Nanobody variants against a Pasteurellaceae HEPN domain-containing protein

Target, a HEPN domain-containing protein from Pasteurellaceae, or possibly one domain of it: MRKLKTKVSKKRPSLFEEERLPDWEQLVKAIKQTEFYLSFAKDYIHNGHLKGATDALKSIKRATTAGLKITGVK

Starting binder, a 114-residue nanobody: QVQLVESGGGLVQVGGSLRLSCVVSGSGVNLNNIGWYRQAPGKRREMVADIFNGSNIYYAGSVKGRFTISRDNAKKTSYLQMNNVKPEDTGVYYCRLGFGEIYWGQGTQVTVSS

Here is the predicted structure of the unmutated complex.
Amino acid sequence: MRKLKTKVSKKRPSLFEEERLPDWEQLVKAIKQTEFYLSFAKDYIHNGHLKGATDALKSIKRATTAGLKITGVK
Amino acid sequence: QVQLVESGGGLVQVGGSLRLSCVVSGSGVNLNNIGWYRQAPGKRREMVADIFNGSNIYYAGSVKGRFTISRDNAKKTSYLQMNNVKPEDTGVYYCRLGFGEIYWGQGTQVTVSS
């Protein structure tokens, strides 16, 4: 039943919904968070708040780092 | 499903004070990213005060020292205390929530009269 892969045939993880769903949803979340913080960064720049814009960019960096880690890309 | 309702707007004299409220509803919502914006006729909506990621607070230069943003997380309500108001503070005030998406209230009118 089990090989190096967890439960169903290997093509389940790469072809399977289980492997895709968790990583996909978390990747979508990372992208959504990036859009969200970009909105703040733009507003802070428009209002002359360099520190706020910097903090928003740091939040973007965290979101993109989390998304890449999920996919195994550094 | 997420809704923001502003209240507390109205007519206020130059030098006076006014407190705006924004009540947020919605399952699981938090106020870690909530702020106040304003728009005068013919102008772009501008940031007034903002709470970023639950801790950082920013103000537009034109209101710093006069306005204070706060929140009550238990009541899911944000407040904007407006002191020493000026004619330039006239406009429609909107609250803005960041919670997965960006949400806006319908606005409350503030009119500063001399």

The site is a mostly helical surface between target Lys32 and Ser59, including the aromatic residues Phe36, Tyr37, Phe40 and Tyr44 and a loop bearing His49. Numbering is sequential along each chain and follows no antibody scheme. All structures and binding effects described here come from computation, not measurement.

The first variant changes binder asparagine 33 to histidine in CDR1 and glutamate 101 to isoleucine in CDR3. Asn33 rests against target Phe36 and Phe40, while Glu101 only grazes target Lys32 and Phe36. The variant is predicted to bind more strongly than the start and becomes the current lead. His33 keeps both aromatic partners, Ile101 brushes target Phe36, and binder Tyr37 gains packing against target Asp43, but hydrogen bonds to target Tyr37, Ser39 and Ser59 disappear. These contacts do not clearly explain the gain, and neither edit can be credited alone.

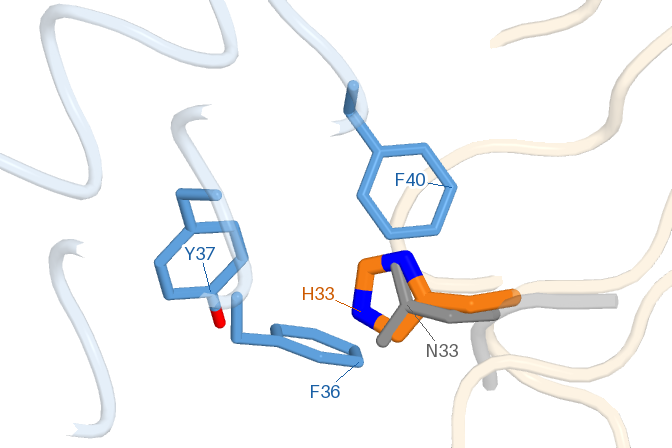
Binder asparagine 33 to histidine beside target Phe36, Tyr37 and Phe40, with the old side chain gray, the new one orange and target residues blue. The close-ups each come from a single predicted structure, whose polar contacts are dashed; the text goes by what most predictions agree on, which may be fewer bonds.

Phenylalanine 52 to methionine replaces a CDR2 ring lying among target Tyr37, Phe40, Tyr44, Asp55 and Ala56. The edit is predicted to disfavor complex formation and is dropped. No reliable binding geometry emerges; a flexible chain may fill this aromatic pocket less well than a flat ring.

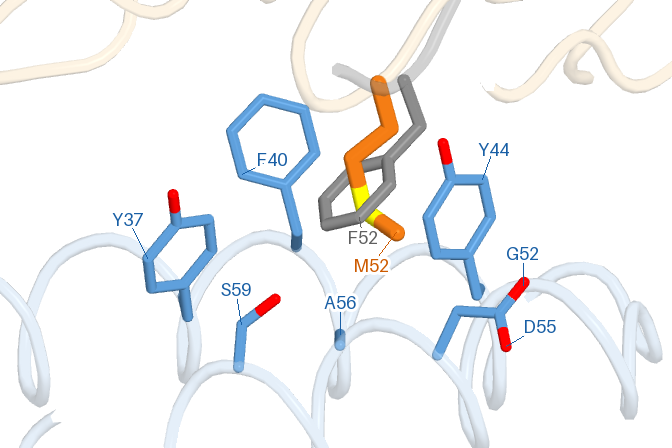
Binder phenylalanine 52 to methionine among target Tyr37, Phe40, Tyr44 and Asp55.

Asparagine 56 to glycine and tyrosine 58 to asparagine come together in CDR2. Both original residues hydrogen-bond to target Asp55, and Tyr58 also contacts target Tyr44, His49, Lys51 and Gly52. The pair is computed to be strongly affinity-reducing, so the current lead stands. The variant cannot be placed with confidence, but losing the ring's packing is a plausible cost.

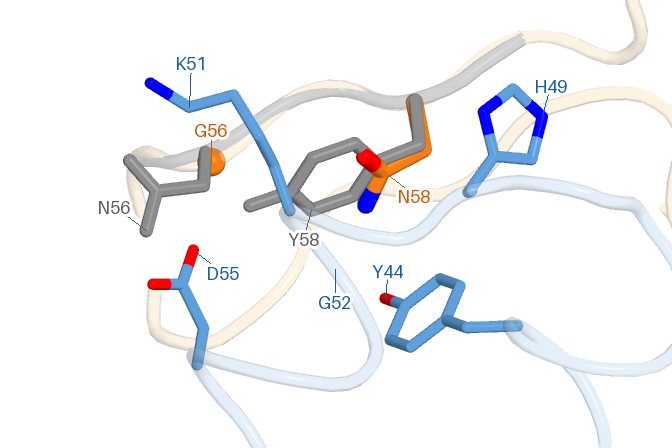
Binder asparagine 56 to glycine and tyrosine 58 to asparagine, overlaid on the earlier pose near target Tyr44, His49 and Asp55.

Glycine 98 to leucine adds a side chain where CDR3 scarcely reaches target Phe36 and Phe40. Its predicted effect is to boost binding, and it joins the current lead. Leu98 lies against target Phe36, Tyr37 and Phe40, probably burying hydrophobic surface that glycine leaves open. Among other shifts, the backbone of binder Gly100 gains a hydrogen bond to target Gln33, and binder His33 exchanges target Phe36 for Tyr37.

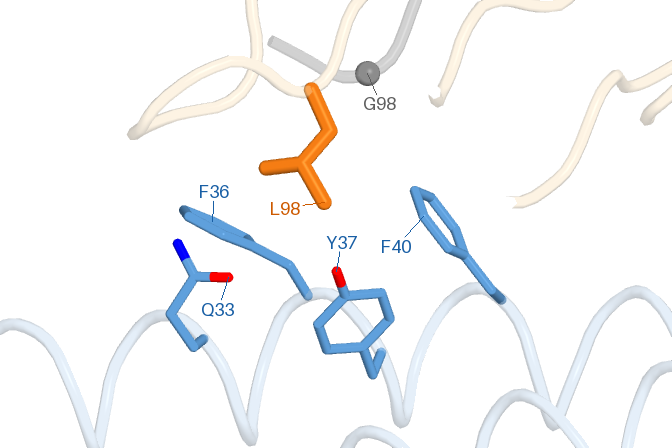
Binder glycine 98 to leucine beside target Gln33, Phe36, Tyr37 and Phe40.

Binder tyrosine 58 to arginine is paired with leucine 98 to asparagine. The tyrosine engages target Tyr44, His49, Gly52 and Asp55, and the leucine covers target Phe36, Tyr37 and Phe40. Built from the current lead, this variant is predicted to be much the weaker binder and is set aside. Its geometry is uncertain, though both edits put polar groups where nonpolar packing seems useful.

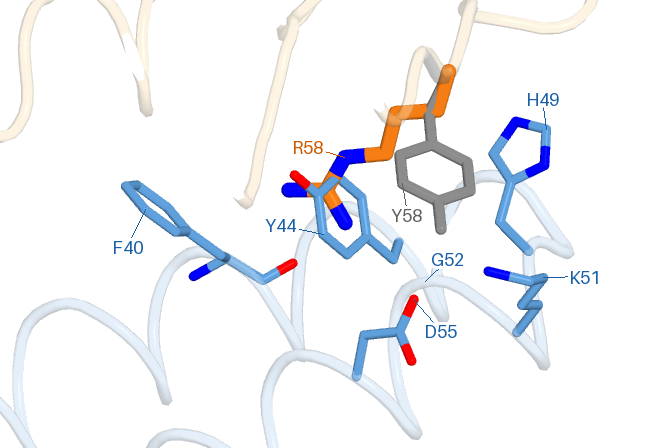
Binder tyrosine 58 to arginine, overlaid on the earlier pose near target Tyr44, His49 and Asp55.

Binder tyrosine 58 to asparagine, now alone, removes the ring contacting target Tyr44 and His49 and the hydroxyl available to target Gly52 and Asp55. It is expected to disfavor complex formation strongly and is not kept. There is no dependable model of the complex, but asparagine is probably too short to span these partners.

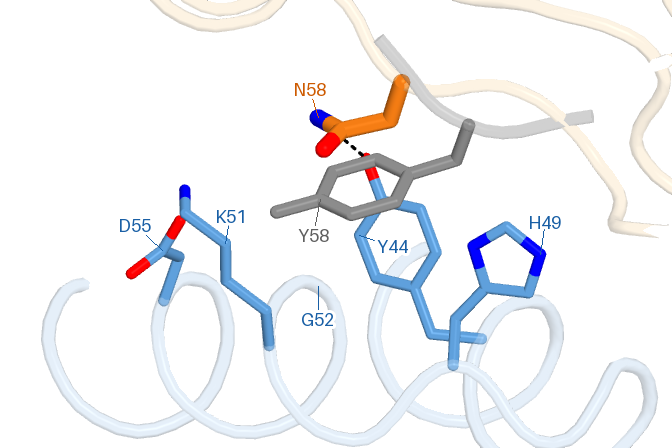
Binder tyrosine 58 to asparagine near target Tyr44, His49, Gly52 and Asp55.

Another variant combines binder phenylalanine 52 to arginine with tyrosine 59 to histidine. Phe52 occupies the pocket beside target Tyr37, Phe40 and Tyr44, and the Tyr59 backbone hydrogen-bonds to target His49. The prediction classes the pair as sharply affinity-reducing, and neither edit is retained. The binding mode is unresolved; burying a charge among aromatic rings may be responsible.

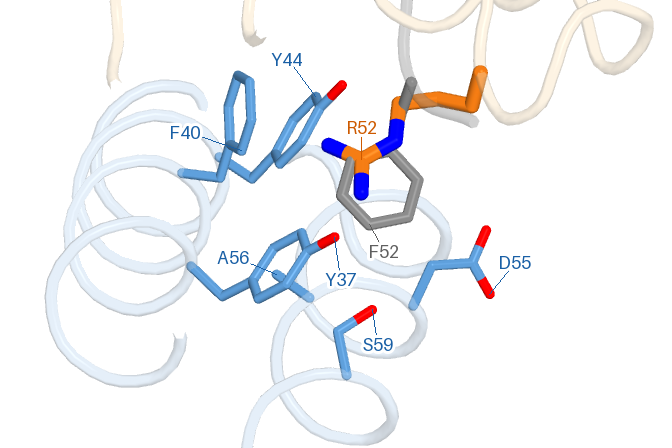
Binder phenylalanine 52 to arginine among target Tyr37, Phe40, Tyr44 and Asp55.

Isoleucine 102 to methionine alters a CDR3 residue that, in the current lead, contacts only target Phe36. The modelled effect is stronger binding, and the edit is carried forward. Met102 reaches both target Phe36 and Phe40, presumably because it is longer and unbranched. The gain comes despite binder Tyr58 losing its hydrogen bond to target Asp55.

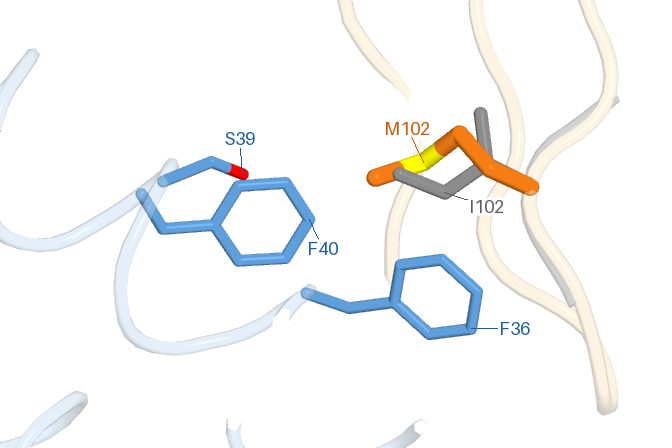
Binder isoleucine 102 to methionine beside target Phe36, Ser39 and Phe40.

Aspartate 50 to glutamate lengthens a CDR2 side chain that touches and hydrogen-bonds to target Tyr44. The variant is predicted to bind far more weakly than the current lead and is discarded. Glu50 keeps the contact but loses the hydrogen bond. Since the charge is unchanged, exact reach appears to matter here.

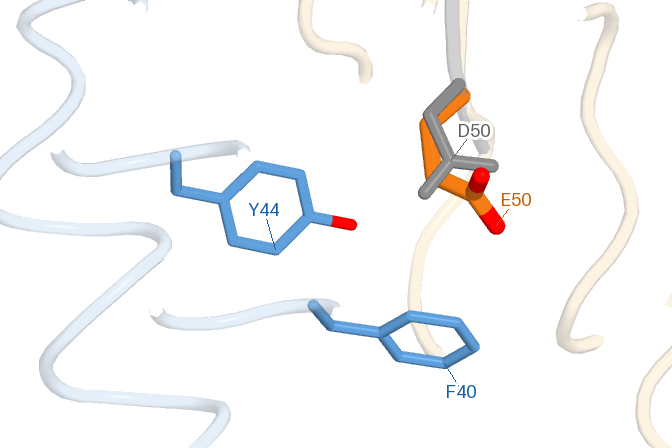
Binder aspartate 50 to glutamate beside target Phe40 and Tyr44.

Arginine 96 to lysine and leucine 98 to phenylalanine both fall in CDR3. Arg96 now rests on target Phe40, and Leu98 on target Phe36, Tyr37 and Phe40. Together the edits are predicted to disfavor complex formation heavily, leaving the current lead in place. The new residues keep the same partners, so the contacts do not explain the loss.

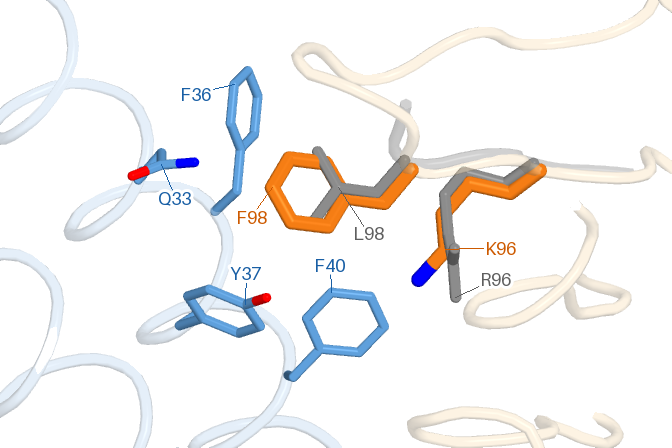
Binder arginine 96 to lysine and leucine 98 to phenylalanine near target Phe36, Tyr37 and Phe40.

Binder tyrosine 59 to glycine accompanies arginine 96 to serine, at positions that respectively make a backbone hydrogen bond to target His49 and contact target Phe40. The combination is computed to be strongly affinity-reducing and is dropped. No trustworthy pose results. Glycine may loosen the backbone and serine may uncover target Phe40, but their effects cannot be separated.

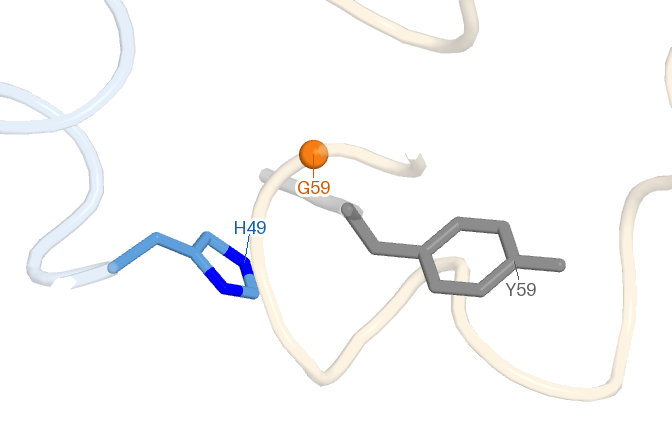
Binder tyrosine 59 to glycine beside target His49.

Binder aspartate 50 to leucine replaces the hydrogen-bonding partner of target Tyr44 with a hydrocarbon of similar shape. Its predicted effect is to reduce binding greatly, so aspartate stays. Although the complex is poorly defined, leucine's side chain cannot hydrogen-bond, which suggests the same cause as with glutamate.

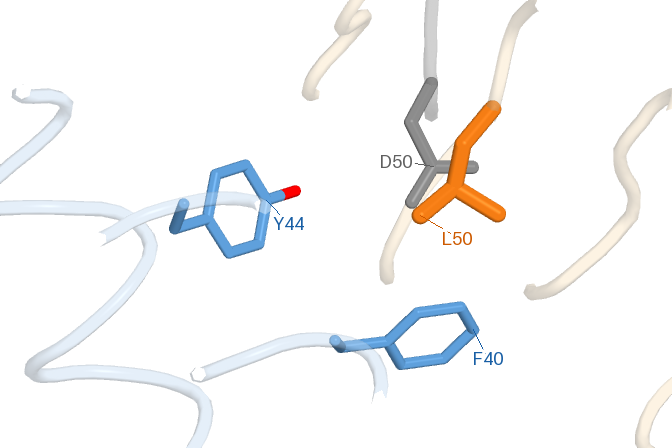
Binder aspartate 50 to leucine beside target Phe40 and Tyr44.

Binder histidine 33 to leucine changes a residue that now touches and hydrogen-bonds to target Tyr37. The variant is predicted to be neither clearly stronger nor weaker than the current lead, which is retained. Leu33 preserves the packing without the hydrogen bond, implying that this bond adds little.

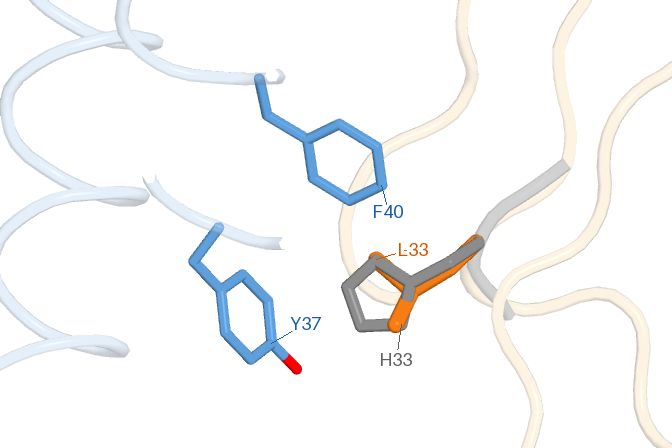
Binder histidine 33 to leucine beside target Tyr37 and Phe40.

Binder histidine 33 to methionine comes with isoleucine 101 to tryptophan; the old residues contact target Tyr37 and Phe36, respectively. The edits are expected to leave complex formation about unchanged and are not adopted. Met33 shifts to target Phe40, and Trp101 lies against target Lys32 and Phe36. Both positions seem tolerant, although opposing effects could cancel.

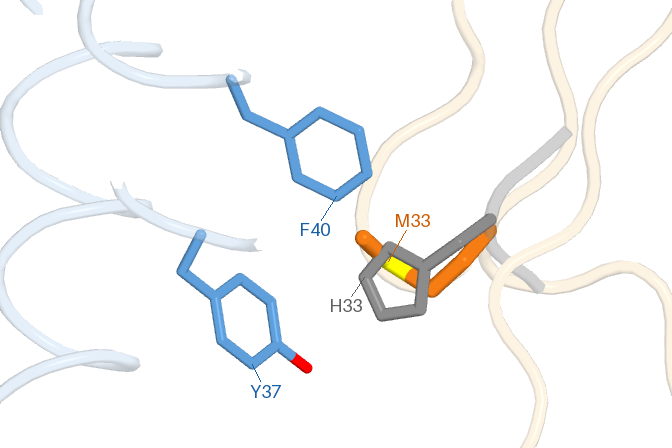
Binder histidine 33 to methionine beside target Tyr37 and Phe40.

Binder aspartate 50 to threonine is combined with asparagine 56 to leucine. Asp50 hydrogen-bonds to target Tyr44, whereas Asn56 now only skims target Lys51 and Asp55. The pair is modelled as severely affinity-reducing and is not kept. Its placement is uncertain, but the other edits at position 50 suggest that losing aspartate could suffice.

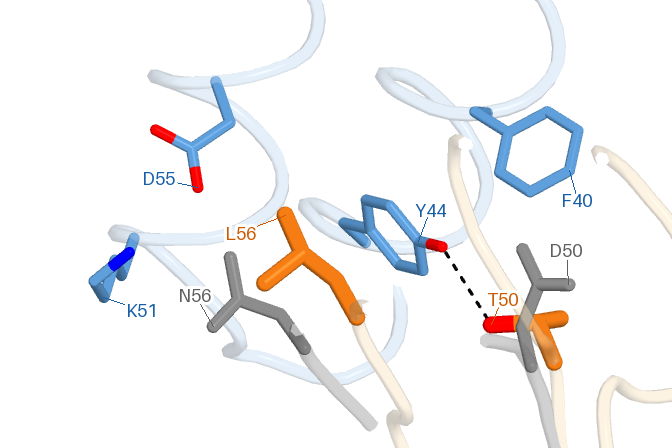
Binder aspartate 50 to threonine and asparagine 56 to leucine near target Tyr44, Lys51 and Asp55.

Binder tyrosine 59 to phenylalanine is paired with isoleucine 101 to glutamate, which restores the starting residue there. Tyr59 bonds to target His49 through its backbone, and Ile101 leans on target Phe36. The predicted effect is to boost binding, and both edits enter the current lead. Phe59 keeps the backbone bond, while Glu101 forms a salt bridge with target Lys32. That charge pair may explain the gain, though neither edit is tested alone.

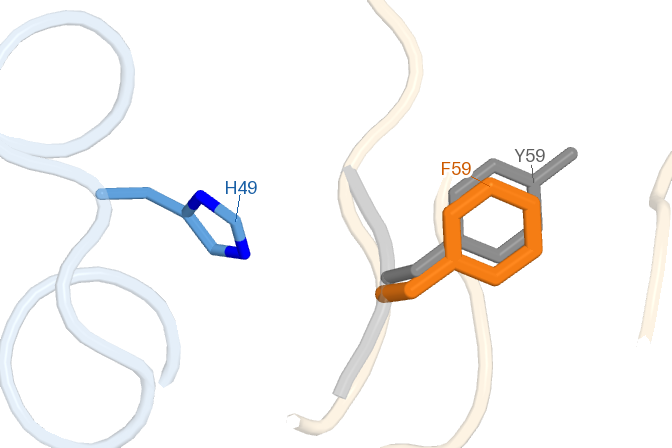
Binder tyrosine 59 to phenylalanine beside target His49.

Binder asparagine 56 to tyrosine accompanies tyrosine 58 to isoleucine. Asn56 lies at the fringe of target Lys51 and Asp55, and Tyr58 contacts target Tyr44, His49 and Gly52. Against the current lead, this variant is the weaker predicted binder and is set aside. Tyr56 hydrogen-bonds to target Asp55, but Ile58 misses target Gly52, and binder Phe59 loses its bond to target His49. These losses probably outweigh the new bond.

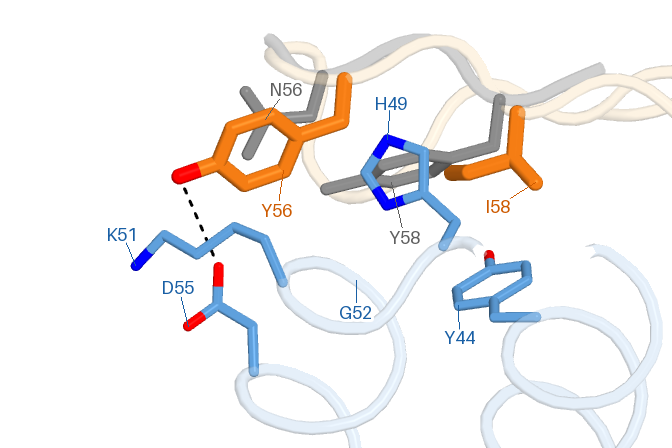
Binder asparagine 56 to tyrosine and tyrosine 58 to isoleucine near target Tyr44, His49, Gly52 and Asp55.

Binder phenylalanine 52 to leucine puts a branched chain in place of the ring contacting target Tyr37, Phe40, Tyr44, Asp55 and Ala56. It is predicted to disfavor complex formation strongly and is dropped. Leu52 retains only target Tyr44 and Asp55. As with methionine, hydrophobicity alone appears unable to replace the ring's breadth.

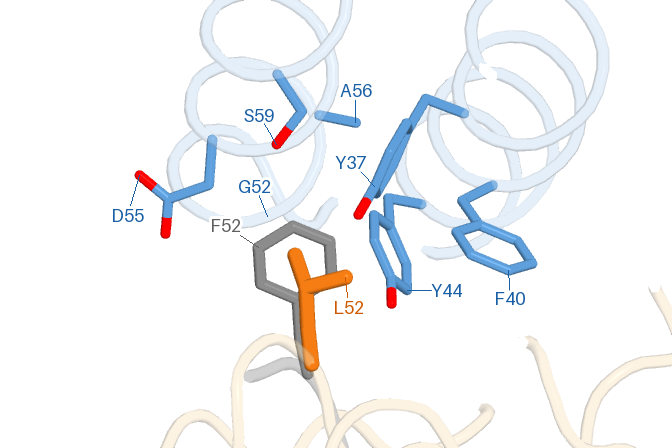
Binder phenylalanine 52 to leucine among target Tyr37, Phe40, Tyr44, Asp55 and Ala56.

The best design overall has this sequence: QVQLVESGGGLVQVGGSLRLSCVVSGSGVNLNHIGWYRQAPGKRREMVADIFNGSNIYFAGSVKGRFTISRDNAKKTSYLQMNNVKPEDTGVYYCRLLFGEMYWGQGTQVTVSS

It differs from the start by asparagine 33 to histidine, tyrosine 59 to phenylalanine, glycine 98 to leucine and isoleucine 102 to methionine. Its predicted binding is far stronger than the start's, with moderate confidence in the modelled interface.

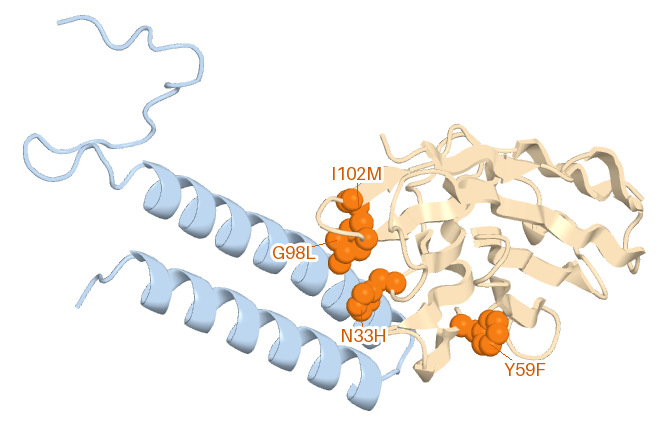
The final complex, with the target pale blue, the binder pale orange and side chains that differ from the start as orange spheres.

The predictions favor a binder that covers the target's aromatic face with closely fitting side chains. In CDR2, they favor Phe52 in the pocket, Tyr58 across target Tyr44, His49 and Gly52, and the short Asp50 hydrogen-bonded to target Tyr44. In CDR3, they favor hydrophobic Leu98 and Met102 over target Phe36 and Phe40. Binder Arg96, Phe59 with its backbone bond to target His49, and Glu101 opposite target Lys32 have support only from paired edits, while binder position 33 accepts histidine or leucine about equally. The predictions argue against changing the reach or polarity of binder Asp50, removing the rings at binder positions 52 and 58, or trading established contacts for a peripheral hydrogen bond.